# An antibody against the strands and loops of a thioesterase domain

A loop threonine, surrounded by side chains from both antibody chains, was the most distinctive residue of this site. It belongs to a thioesterase domain-containing protein from Bdellovibrionota, and the starting binder was an antibody Fv. Every structure here was computed, and every verdict on binding came from a prediction about the interface, not from a measurement.

Target: MSVAQPVNPFLAQMGIKLLKWEEGYAEFEMPIQTWHMNRQGALQGGVVSTLVDAACGYAGFYAPPGQPEVHGVTITLNVNFVSSTNSGVLKAVAKKIGGGRKIFFSEAQVFTETGVLIASGQGSFKYRTK

Starting Fv: VH: QVQLLESGGKLVKPGGSLRLSCAASGFTSSNGGMIWIRQAPGKGLEWISYIGADGSNTIYADSLMGRFTISRDNAKNSLYLQMNSLRTEDTAVYYCARSTRIYHPGSFSVKPFVHWGQGTLVTVSS VL: DIVMTQSPLSLPVTPGEPASISCRSSQSSQAIFGNNRLEWYLQKPGQSPQLLIYLASNRLSGVPDRFSGSGSGTDFTLKISRVEAEDAGVYYCMQVVNDLFTFGGGTKVEIK

This is the structural model for those sequences.
């Protein structure tokens, strides 16, 4: 684990960990826990959506080491729940796909370690002016 | 210096059972998935089974028809393959392999199977 | 079910000449933003398989730059720009898709 974890109590409580953070890119992992499941034994949609949101946002809110943090808010988030799983580790990967000075757009995909696509999504985000 | 060492391969009669072990050393964590692969004499590589890092998420090749069970004990850094109802077609060298995360600039990290054991021979013969 | 077809099955090569090995999947490899989970392994005589290429085109650290991988979707290629004697062995492609780990049938590279 070579990346400093962000101070975010909600992500920490979920078990969501930042693995890689570079200009326009973010990668997270989340070990699946039993409380992540709905009553049918499938991943709760909100849990998966939290991964997509975190990955998409971090991809555009990148701050290089030693630079001031970049902050903002989610404007929109769209998530397609393609499949589910009940164990293992989820990996969320995201790219910034465009934007300007005020707003950026990102896309993300969530996979199991064995190549099952769990979800895909896109989001738009607004930079907070300093 | 990660090392994997398979053991337990021997001569077994058809219908018998055998348990293989793979001892892992040198890992800084137990966060790697592991697989069993076999290679029959003069043949190619065939994937047998996968197990996730925490011992969950077990997956098997359909060709096994439920005869093999993968498990791991992370406290002992060990991987196991329980083989039942053995057939002559199960004669092979059995390898274990473990994934390792690779960070590559400009792309996302992946967990390919970087580390392989040297194999253990299972012979199923009358 | 996924079938990985390699060609040729056997490839005799004169040292210093190029070699090209093809791998075709019956089902498209899932890409993570254009990066296919396709790996190339070399098994030298009497040895365990060793990883050469991951994500279709990325060389593992320590693999000589004469090895290059390319392709996407269903068609992948491993090229050796100038074959050396130590490159002899059997080359396997492997794909991870939808809980399946599938190896190709192998290509035996022999030094003439």
């Amino acid at each position: 684990m070579s990346v400093a974890q962000p101070v975010n109590p909600f992500l920490a409580q979920m078990g969501i960990k930042l693995l890689k953070w570079e200009e326009g890119y973010a990668e997270f992992e989340m070990p699946i826990q039993t409380w992540h499941m709905n009553r049918q034994g499938a991943l709760q949609g909100g849990v998966v959506s939290t991964l997509v949101d975190a990955a998409c946002g971090y991809a555009g809110f990148y701050a290089p080491p030693g630079q001031p943090e970049v902050h903002g808010v989610t404007i929109t988030l769209n998530v397609n729940f393609v499949s589910s799983t009940n164990s293992g580790v989820l990996k969320a990967v995201a790219k910034k796909i465009g934007g300007g000075r005020k707003i950026f757009f990102s896309e993300a995909q969530v996979f199991t370690e064995t190549g099952v696509l769990i979800a895909s999504g896109q989001g738009s985000f607004k930079y907070r002016t300093k | 210096q990660v090392q994997l060492l398979e053991s337990g391969g021997k001569l077994v009669k058809p219908g018998g059972s055998l348990r293989l072990s793979c001892a892992a050393s040198g890992f800084t964590s137990s966060n790697g998935g592991m697989i069993w692969i076999r290679q029959a004499p003069g043949k190619g590589l065939e994937w047998i089974s996968y197990i996730g890092a925490d011992g969950s998420n077990t997956i098997y090749a359909d060709s096994l028809m439920g005869r093999f069970t993968i498990s791991r004990d992370n406290a002992k850094n060990s991987l196991y393959l329980q083989m039942n109802s053995l057939r002559t077609e199960d004669t092979a060298v059995y390898y274990c392999a473990r994934s390792t995360r690779i960070y590559h600039p400009g792309s996302f990290s992946v967990k390919p199977f970087v580390h392989w054991g040297q194999g253990t021979l299972v012979t199923v013969s009358s | 079910d996924i079938v990985m077809t390699q060609s040729p099955l056997s490839l005799p090569v004169t040292p210093g000449e190029p070699a090209s090995i093809s791998c075709r999947s019956s089902q498209s490899s899932q890409a993570i933003f254009g990066n296919n989970r396709l790996e190339w392994y070399l098994q030298k005589p009497g040895q365990s398989p060793q990883l050469l290429i991951y994500l279709a085109s990325n060389r593992l650290s320590g693999v000589p730059d004469r090895f290059s991988g390319s392709g996407s979707g269903t068609d992948f290629t491993l090229k050796i720009s100038r074959v050396e004697a130590e490159d002899a062995g059997v080359y396997y492609c492997m794909q991870v898709v939808n809980d399946l780990f599938t190896f190709g049938g192998g290509t035996k590279v022999e030094i003439k």

Binder residues are marked HC (heavy chain) or LC (light chain) and numbered sequentially along each chain, not by an antibody scheme. Unmarked residues, such as that threonine, T114, are the target's. Each variant was built on the incumbent, the best design so far, and compared with it.

## CDR-H3 beside L19 and K20

The first variant combined HC Y103→V and HC S107→Y. The tyrosine had rested on L19, and the serine had made a backbone hydrogen bond to K20. The pair was predicted to weaken binding greatly, and the model found no reliable placement. Lost cover over L19 or crowding near K20 could have been responsible.

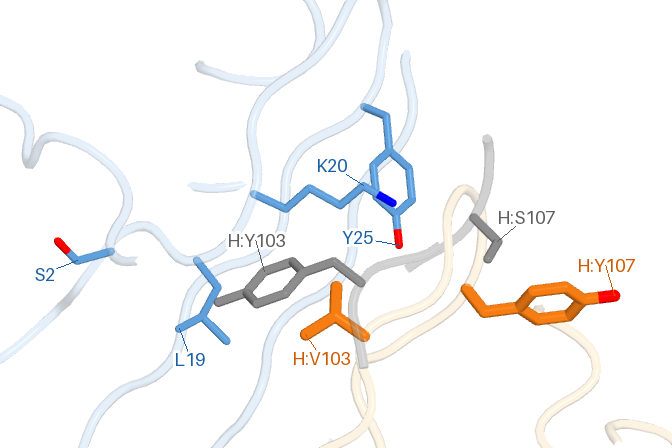
HC Y103→V and HC S107→Y near S2, L19, K20 and Y25, with old side chains gray, new ones orange and target residues blue. Only one of the repeated predictions is pictured each time, with dashes for its possible hydrogen bonds; the description keeps to bonds found in a majority of the models.

HC R101→F replaced an arginine that lay against L19 and formed a salt bridge with E29, while HC P105→Y replaced a proline that grazed K20 and E22. This variant scored far below the incumbent, with its position uncertain. Phenylalanine cannot pair with a carboxylate, and removing proline may also have loosened the loop.

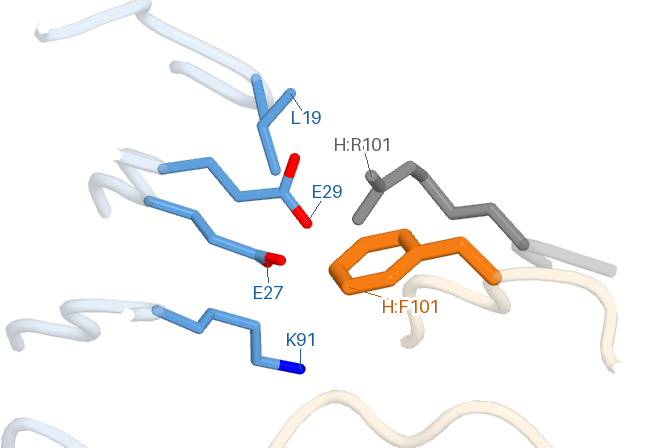
HC R101→F near L19, E27, E29 and K91, with the variant laid onto the incumbent's pose.

Next came HC Y103→F, at the L19 contact, and HC H104→P, at a backbone hydrogen bond to K20. Together they were predicted to be beneficial, and both were carried forward. The phenylalanine touched M1 and K20 as well as L19, and the proline kept the backbone bond. HC F108 gained a backbone bond to Y25, although LC F33 lost hold of Q109. A less polar ring and a stiffer loop were plausible reasons, but neither was tested alone.

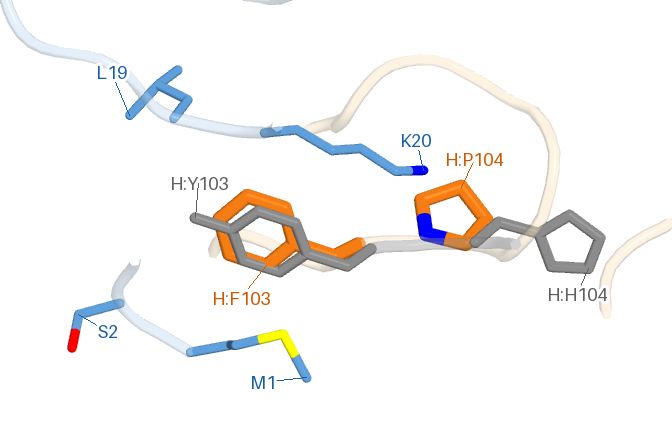
HC Y103→F and HC H104→P beside M1, S2, L19 and K20.

## The V93 patch and the CDR-H2 flank

HC P105→V altered the proline that skimmed K20, and LC I32→R altered an isoleucine seated on V93 and F111. The result was much less likely to bind, by the model, and had no dependable pose. A charge on that nonpolar patch was probably costly, though the proline may have mattered too.

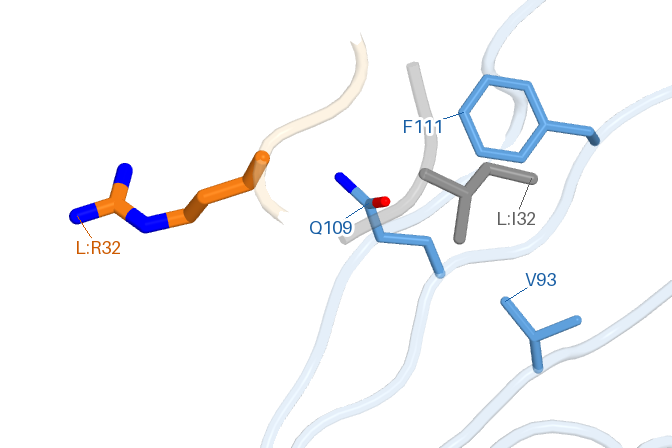
LC I32→R near V93, Q109 and F111, with the variant laid onto the incumbent's pose.

In CDR-H2, HC Y50→H and HC I59→T changed residues that both pressed against T114. The variant was a far poorer predicted binder and could not be placed with confidence. Smaller, more polar side chains may have left the threonine's methyl group poorly enclosed.

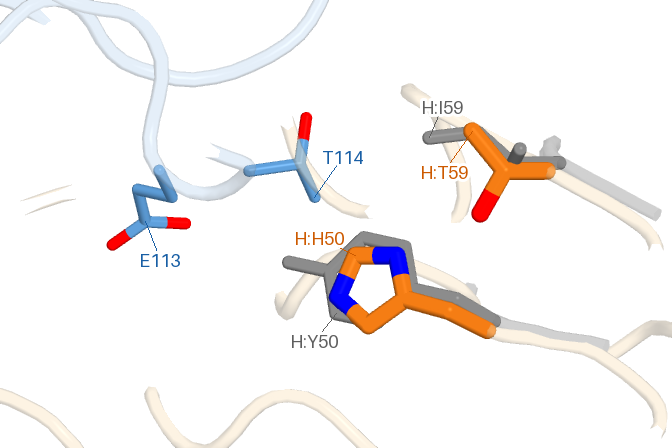
HC Y50→H and HC I59→T near E113 and T114, with the variant laid onto the incumbent's pose.

HC R101→Y revisited the arginine at L19 and E29. It came with HC F108→L, where the old residue touched V93 and bonded to Y25 through its backbone. These substitutions were predicted to be strongly deleterious. The new side chains still reached L19 and V93, respectively, but the salt bridge and the Y25 bond disappeared, as did contacts with S87, T114 and A94 elsewhere. Nonpolar contact apparently could not make up for those losses.

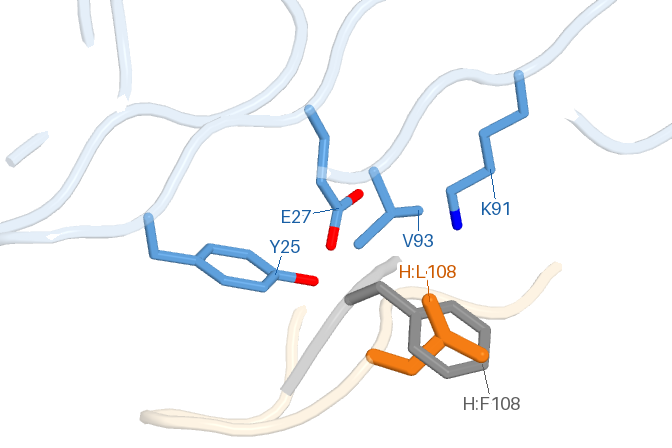
HC F108→L among Y25, E27, K91 and V93.

HC N57→Y changed a residue with a backbone hydrogen bond to S87, and HC V110→E changed one that only brushed K91. The pair scored far below the incumbent, leaving no trustworthy pose. Although glutamate might seem to suit a lysine, it may have been repelled by nearby E27 or E113, or the tyrosine may have crowded the S87 loop.

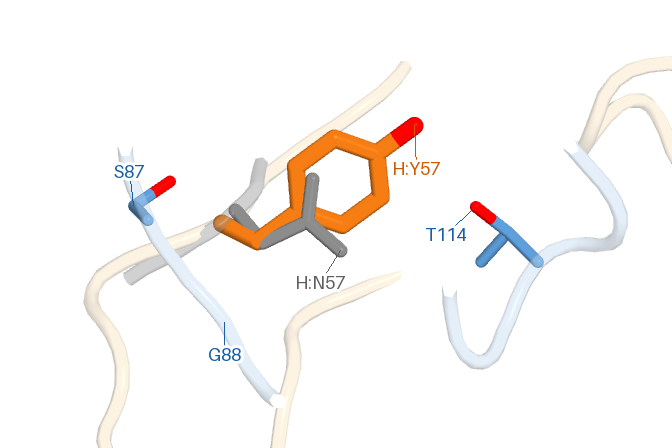
HC N57→Y near S87, G88 and T114, with the variant laid onto the incumbent's pose.

## The light chain around T114 and G115

LC R37→F removed an arginine that hydrogen-bonded to the E113 backbone, and LC F101→S removed a ring that lay on T114. This combination was predicted to strengthen binding and became the incumbent. The new phenylalanine covered T114 and G115, while the serine made no lasting contact. HC F108 reached F111, and HC N57 exchanged its backbone bond to S87 for a side-chain one. However, HC Y50 and HC I59 left T114, and HC R101 drew near the like-charged K91. Relocating an aromatic ring may have let the target loop settle better.

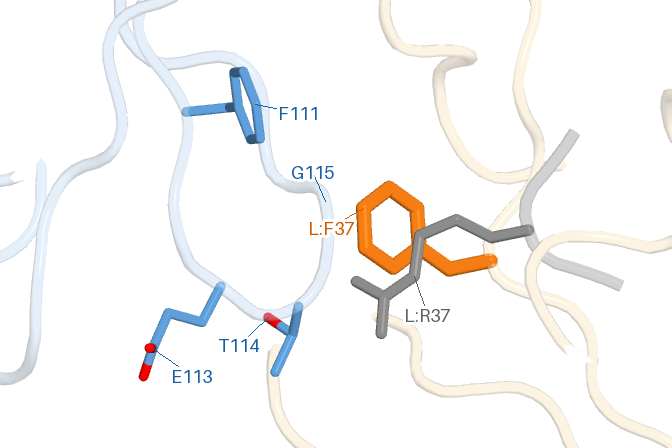
LC R37→F beside F111, E113, T114 and G115.

LC V96→L and LC V97→L lengthened neighbouring valines, the first resting on T114 and the second without a steady contact. The variant was a poorer predicted binder and was set aside. Both leucines only skimmed the target loop. HC Y50 and HC I59 returned to T114, but HC N57 lost its S87 bond, and LC Q30 and LC I32 lost L117. The added bulk may have displaced CDR-L1.

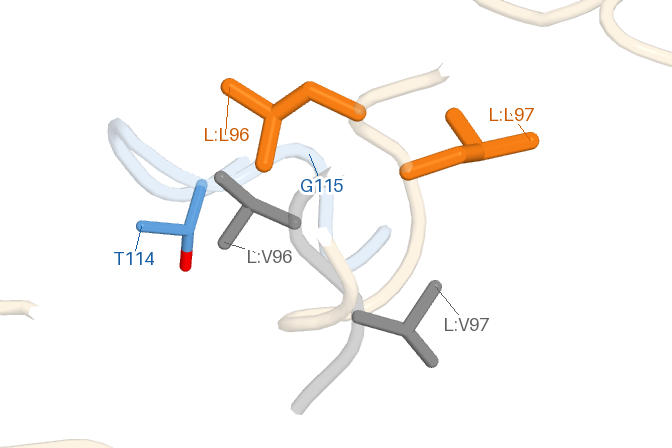
LC V96→L and LC V97→L next to T114 and G115.

LC Q30→L replaced the glutamine that hydrogen-bonded to the L117 backbone, and LC D99→N replaced an aspartate by then only lightly touching T114. The model judged this variant more likely to bind, so both substitutions stayed. The leucine lay against G115, and the asparagine bonded to T114 through both backbone and side chain. HC Y50 and HC I59 regained T114 as LC F37 left it, and LC I32 shifted from G115 and L117 to Q109. Glycine's exposed backbone may have suited a nonpolar cover, and a neutral amide may have sat more easily near E113.

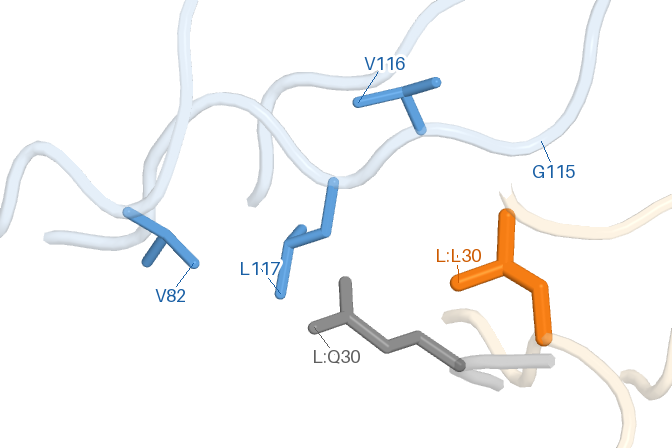
LC Q30→L near V82, G115, V116 and L117.

LC V96→L and LC V97→L were then applied to this incumbent, in which the first valine rested on T114 and the second grazed T114 and G115. This time the pair scored above its parent and was kept. LC L96 covered both T114 and G115, LC L97 remained peripheral, and LC F33 lost a contact with Q109. The reversal suggested a dependence on context: CDR-L1 no longer had the glutamine's bond to L117 to lose.

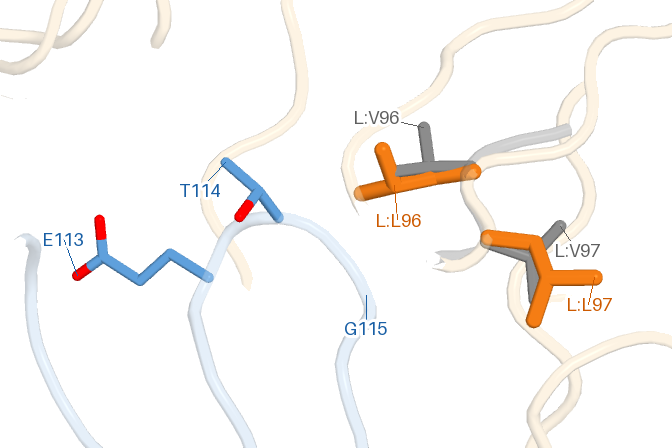
LC V96→L and LC V97→L beside E113, T114 and G115.

## The strand face and its neighbouring loop

HC F108→G removed the ring on V93 and F111, while LC F33→R replaced one spanning V93, A94, K95, E107 and A108. Predicted binding weakened drastically, and no clear pose emerged. Stripping both aromatics from the strands probably cost more than any pairing of arginine with E107 could repay.

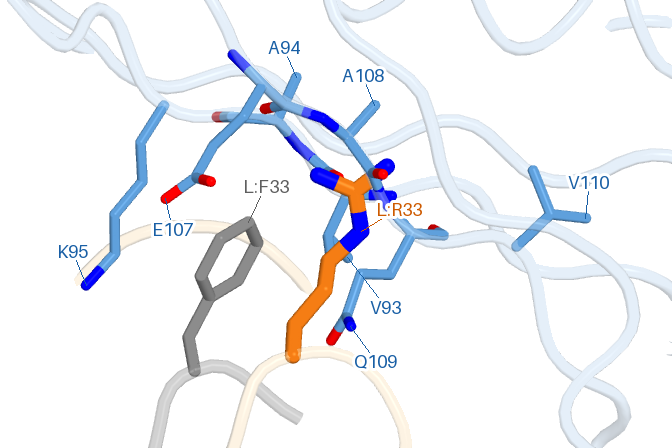
LC F33→R near V93, A94, K95, E107, A108, Q109 and V110, with the variant laid onto the incumbent's pose.

HC K111→S shortened a lysine that lay along E113 and formed a salt bridge with it, and LC L30→I reshaped the leucine on G115. The variant ranked far below the incumbent in the predictions, without a settled orientation. Losing the charge pair was the likelier cause, though isoleucine's branching could also have fitted badly.

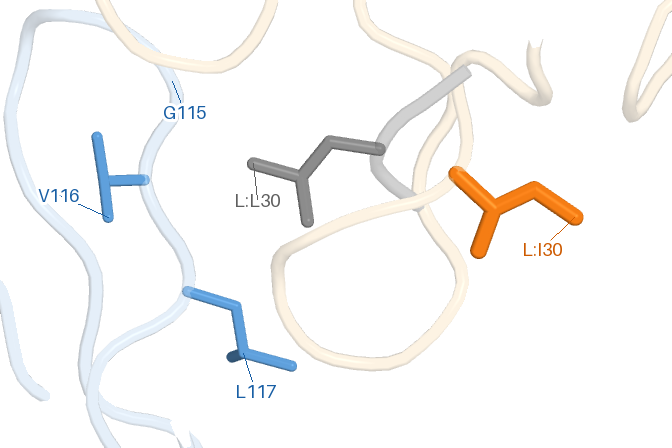
LC L30→I near G115, V116 and L117, with the variant laid onto the incumbent's pose.

HC I59→V trimmed a side chain on T114, and LC L96→P changed the one covering T114 and G115. The pair was predicted to be highly deleterious. Neither new residue held a steady contact, and LC L30 lost G115, although LC L97 moved onto it. The shorter side chains seemed unable to reach the loop.

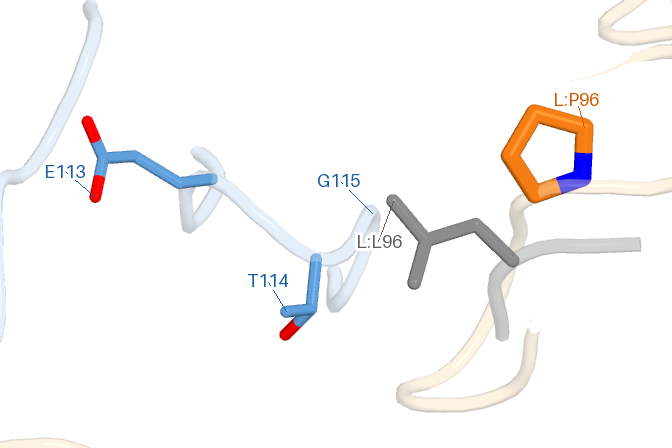
LC L96→P near E113, T114 and G115.

HC F103→Y restored the original tyrosine at L19, alongside HC F108→R at the V93 and F111 contact. By the model, binding became much less likely and the arrangement unreliable. Since earlier designs had accommodated the tyrosine, the arginine on a nonpolar patch was the stronger suspect.

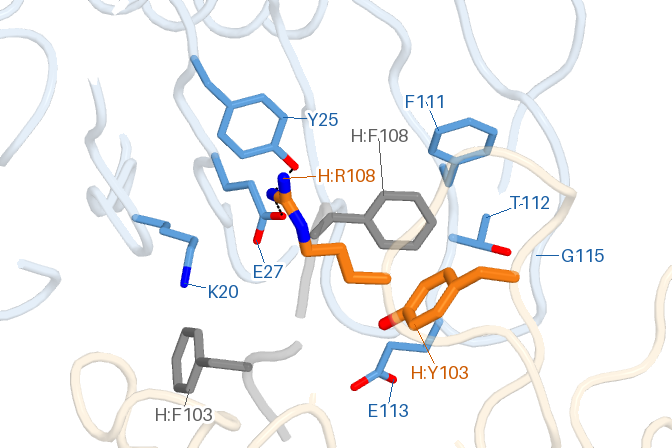
HC F108→R and HC F103→Y with K20, Y25, E27, F111, T112, E113 and G115.

HC P104→V replaced the proline bonded to K20 through its backbone, and LC L96→A cut back the leucine over T114 and G115. This variant scored far below the incumbent and yielded no convincing complex. Alanine may have left a gap at the target loop, while valine may have relaxed CDR-H3.

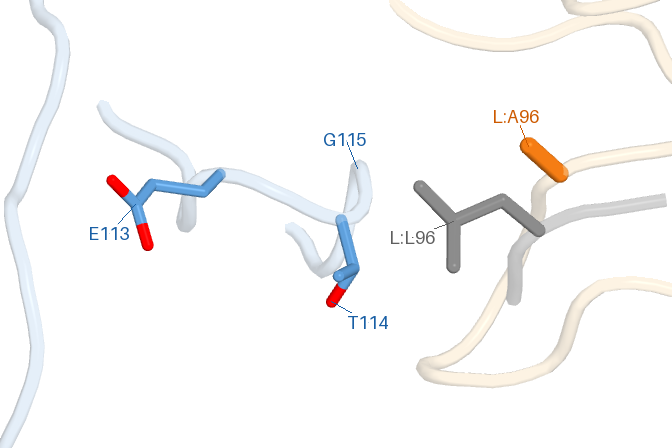
LC L96→A near E113, T114 and G115.

## The whole interface

The best design carried HC Y103→F and HC H104→P, together with LC Q30→L, LC R37→F, LC V96→L, LC V97→L, LC D99→N and LC F101→S. It was a far better predicted binder than the start, with a confidently modelled interface.

Final Fv: VH: QVQLLESGGKLVKPGGSLRLSCAASGFTSSNGGMIWIRQAPGKGLEWISYIGADGSNTIYADSLMGRFTISRDNAKNSLYLQMNSLRTEDTAVYYCARSTRIFPPGSFSVKPFVHWGQGTLVTVSS VL: DIVMTQSPLSLPVTPGEPASISCRSSQSSLAIFGNNFLEWYLQKPGQSPQLLIYLASNRLSGVPDRFSGSGSGTDFTLKISRVEAEDAGVYYCMQLLNNLSTFGGGTKVEIK

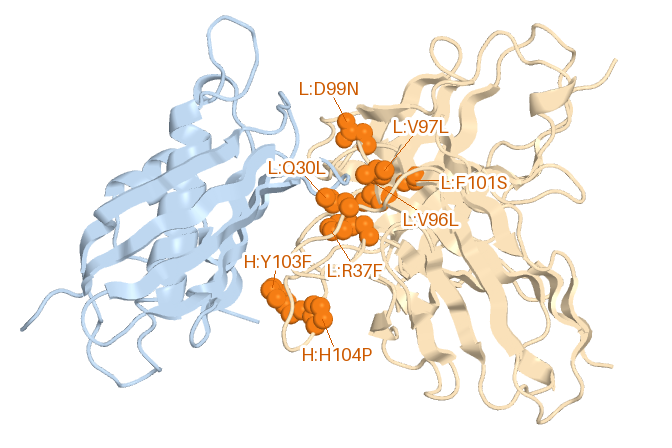
The final complex, with the target pale blue, the binder pale orange and the side chains that differ from the start as orange spheres.

Substitutions always came in pairs, so preferences at single positions remained inferences. The predictions favored enclosing T114 and G115 with sizeable, largely nonpolar side chains at HC Y50, HC I59, LC L30 and LC L96, backed by hydrogen bonds from LC N98 and LC N99. On the strands around V93 and F111, they favored aromatics at HC F108, LC F33 and LC F37, with an aliphatic LC I32.

At the edges, the favored design placed HC F103 on L19, HC N57 against S87, and positive charges at HC R101 and HC K111 opposite E29 and E113. HC P104, HC S107 and HC S109 held backbone bonds to K20, E27 and K91. The predictions argued against charging the nonpolar patch, removing either salt bridge, or shortening the side chains that reached T114 from HC I59 and LC L96. Extra bulk in CDR-L3 was favored only once the neighbouring residues had changed.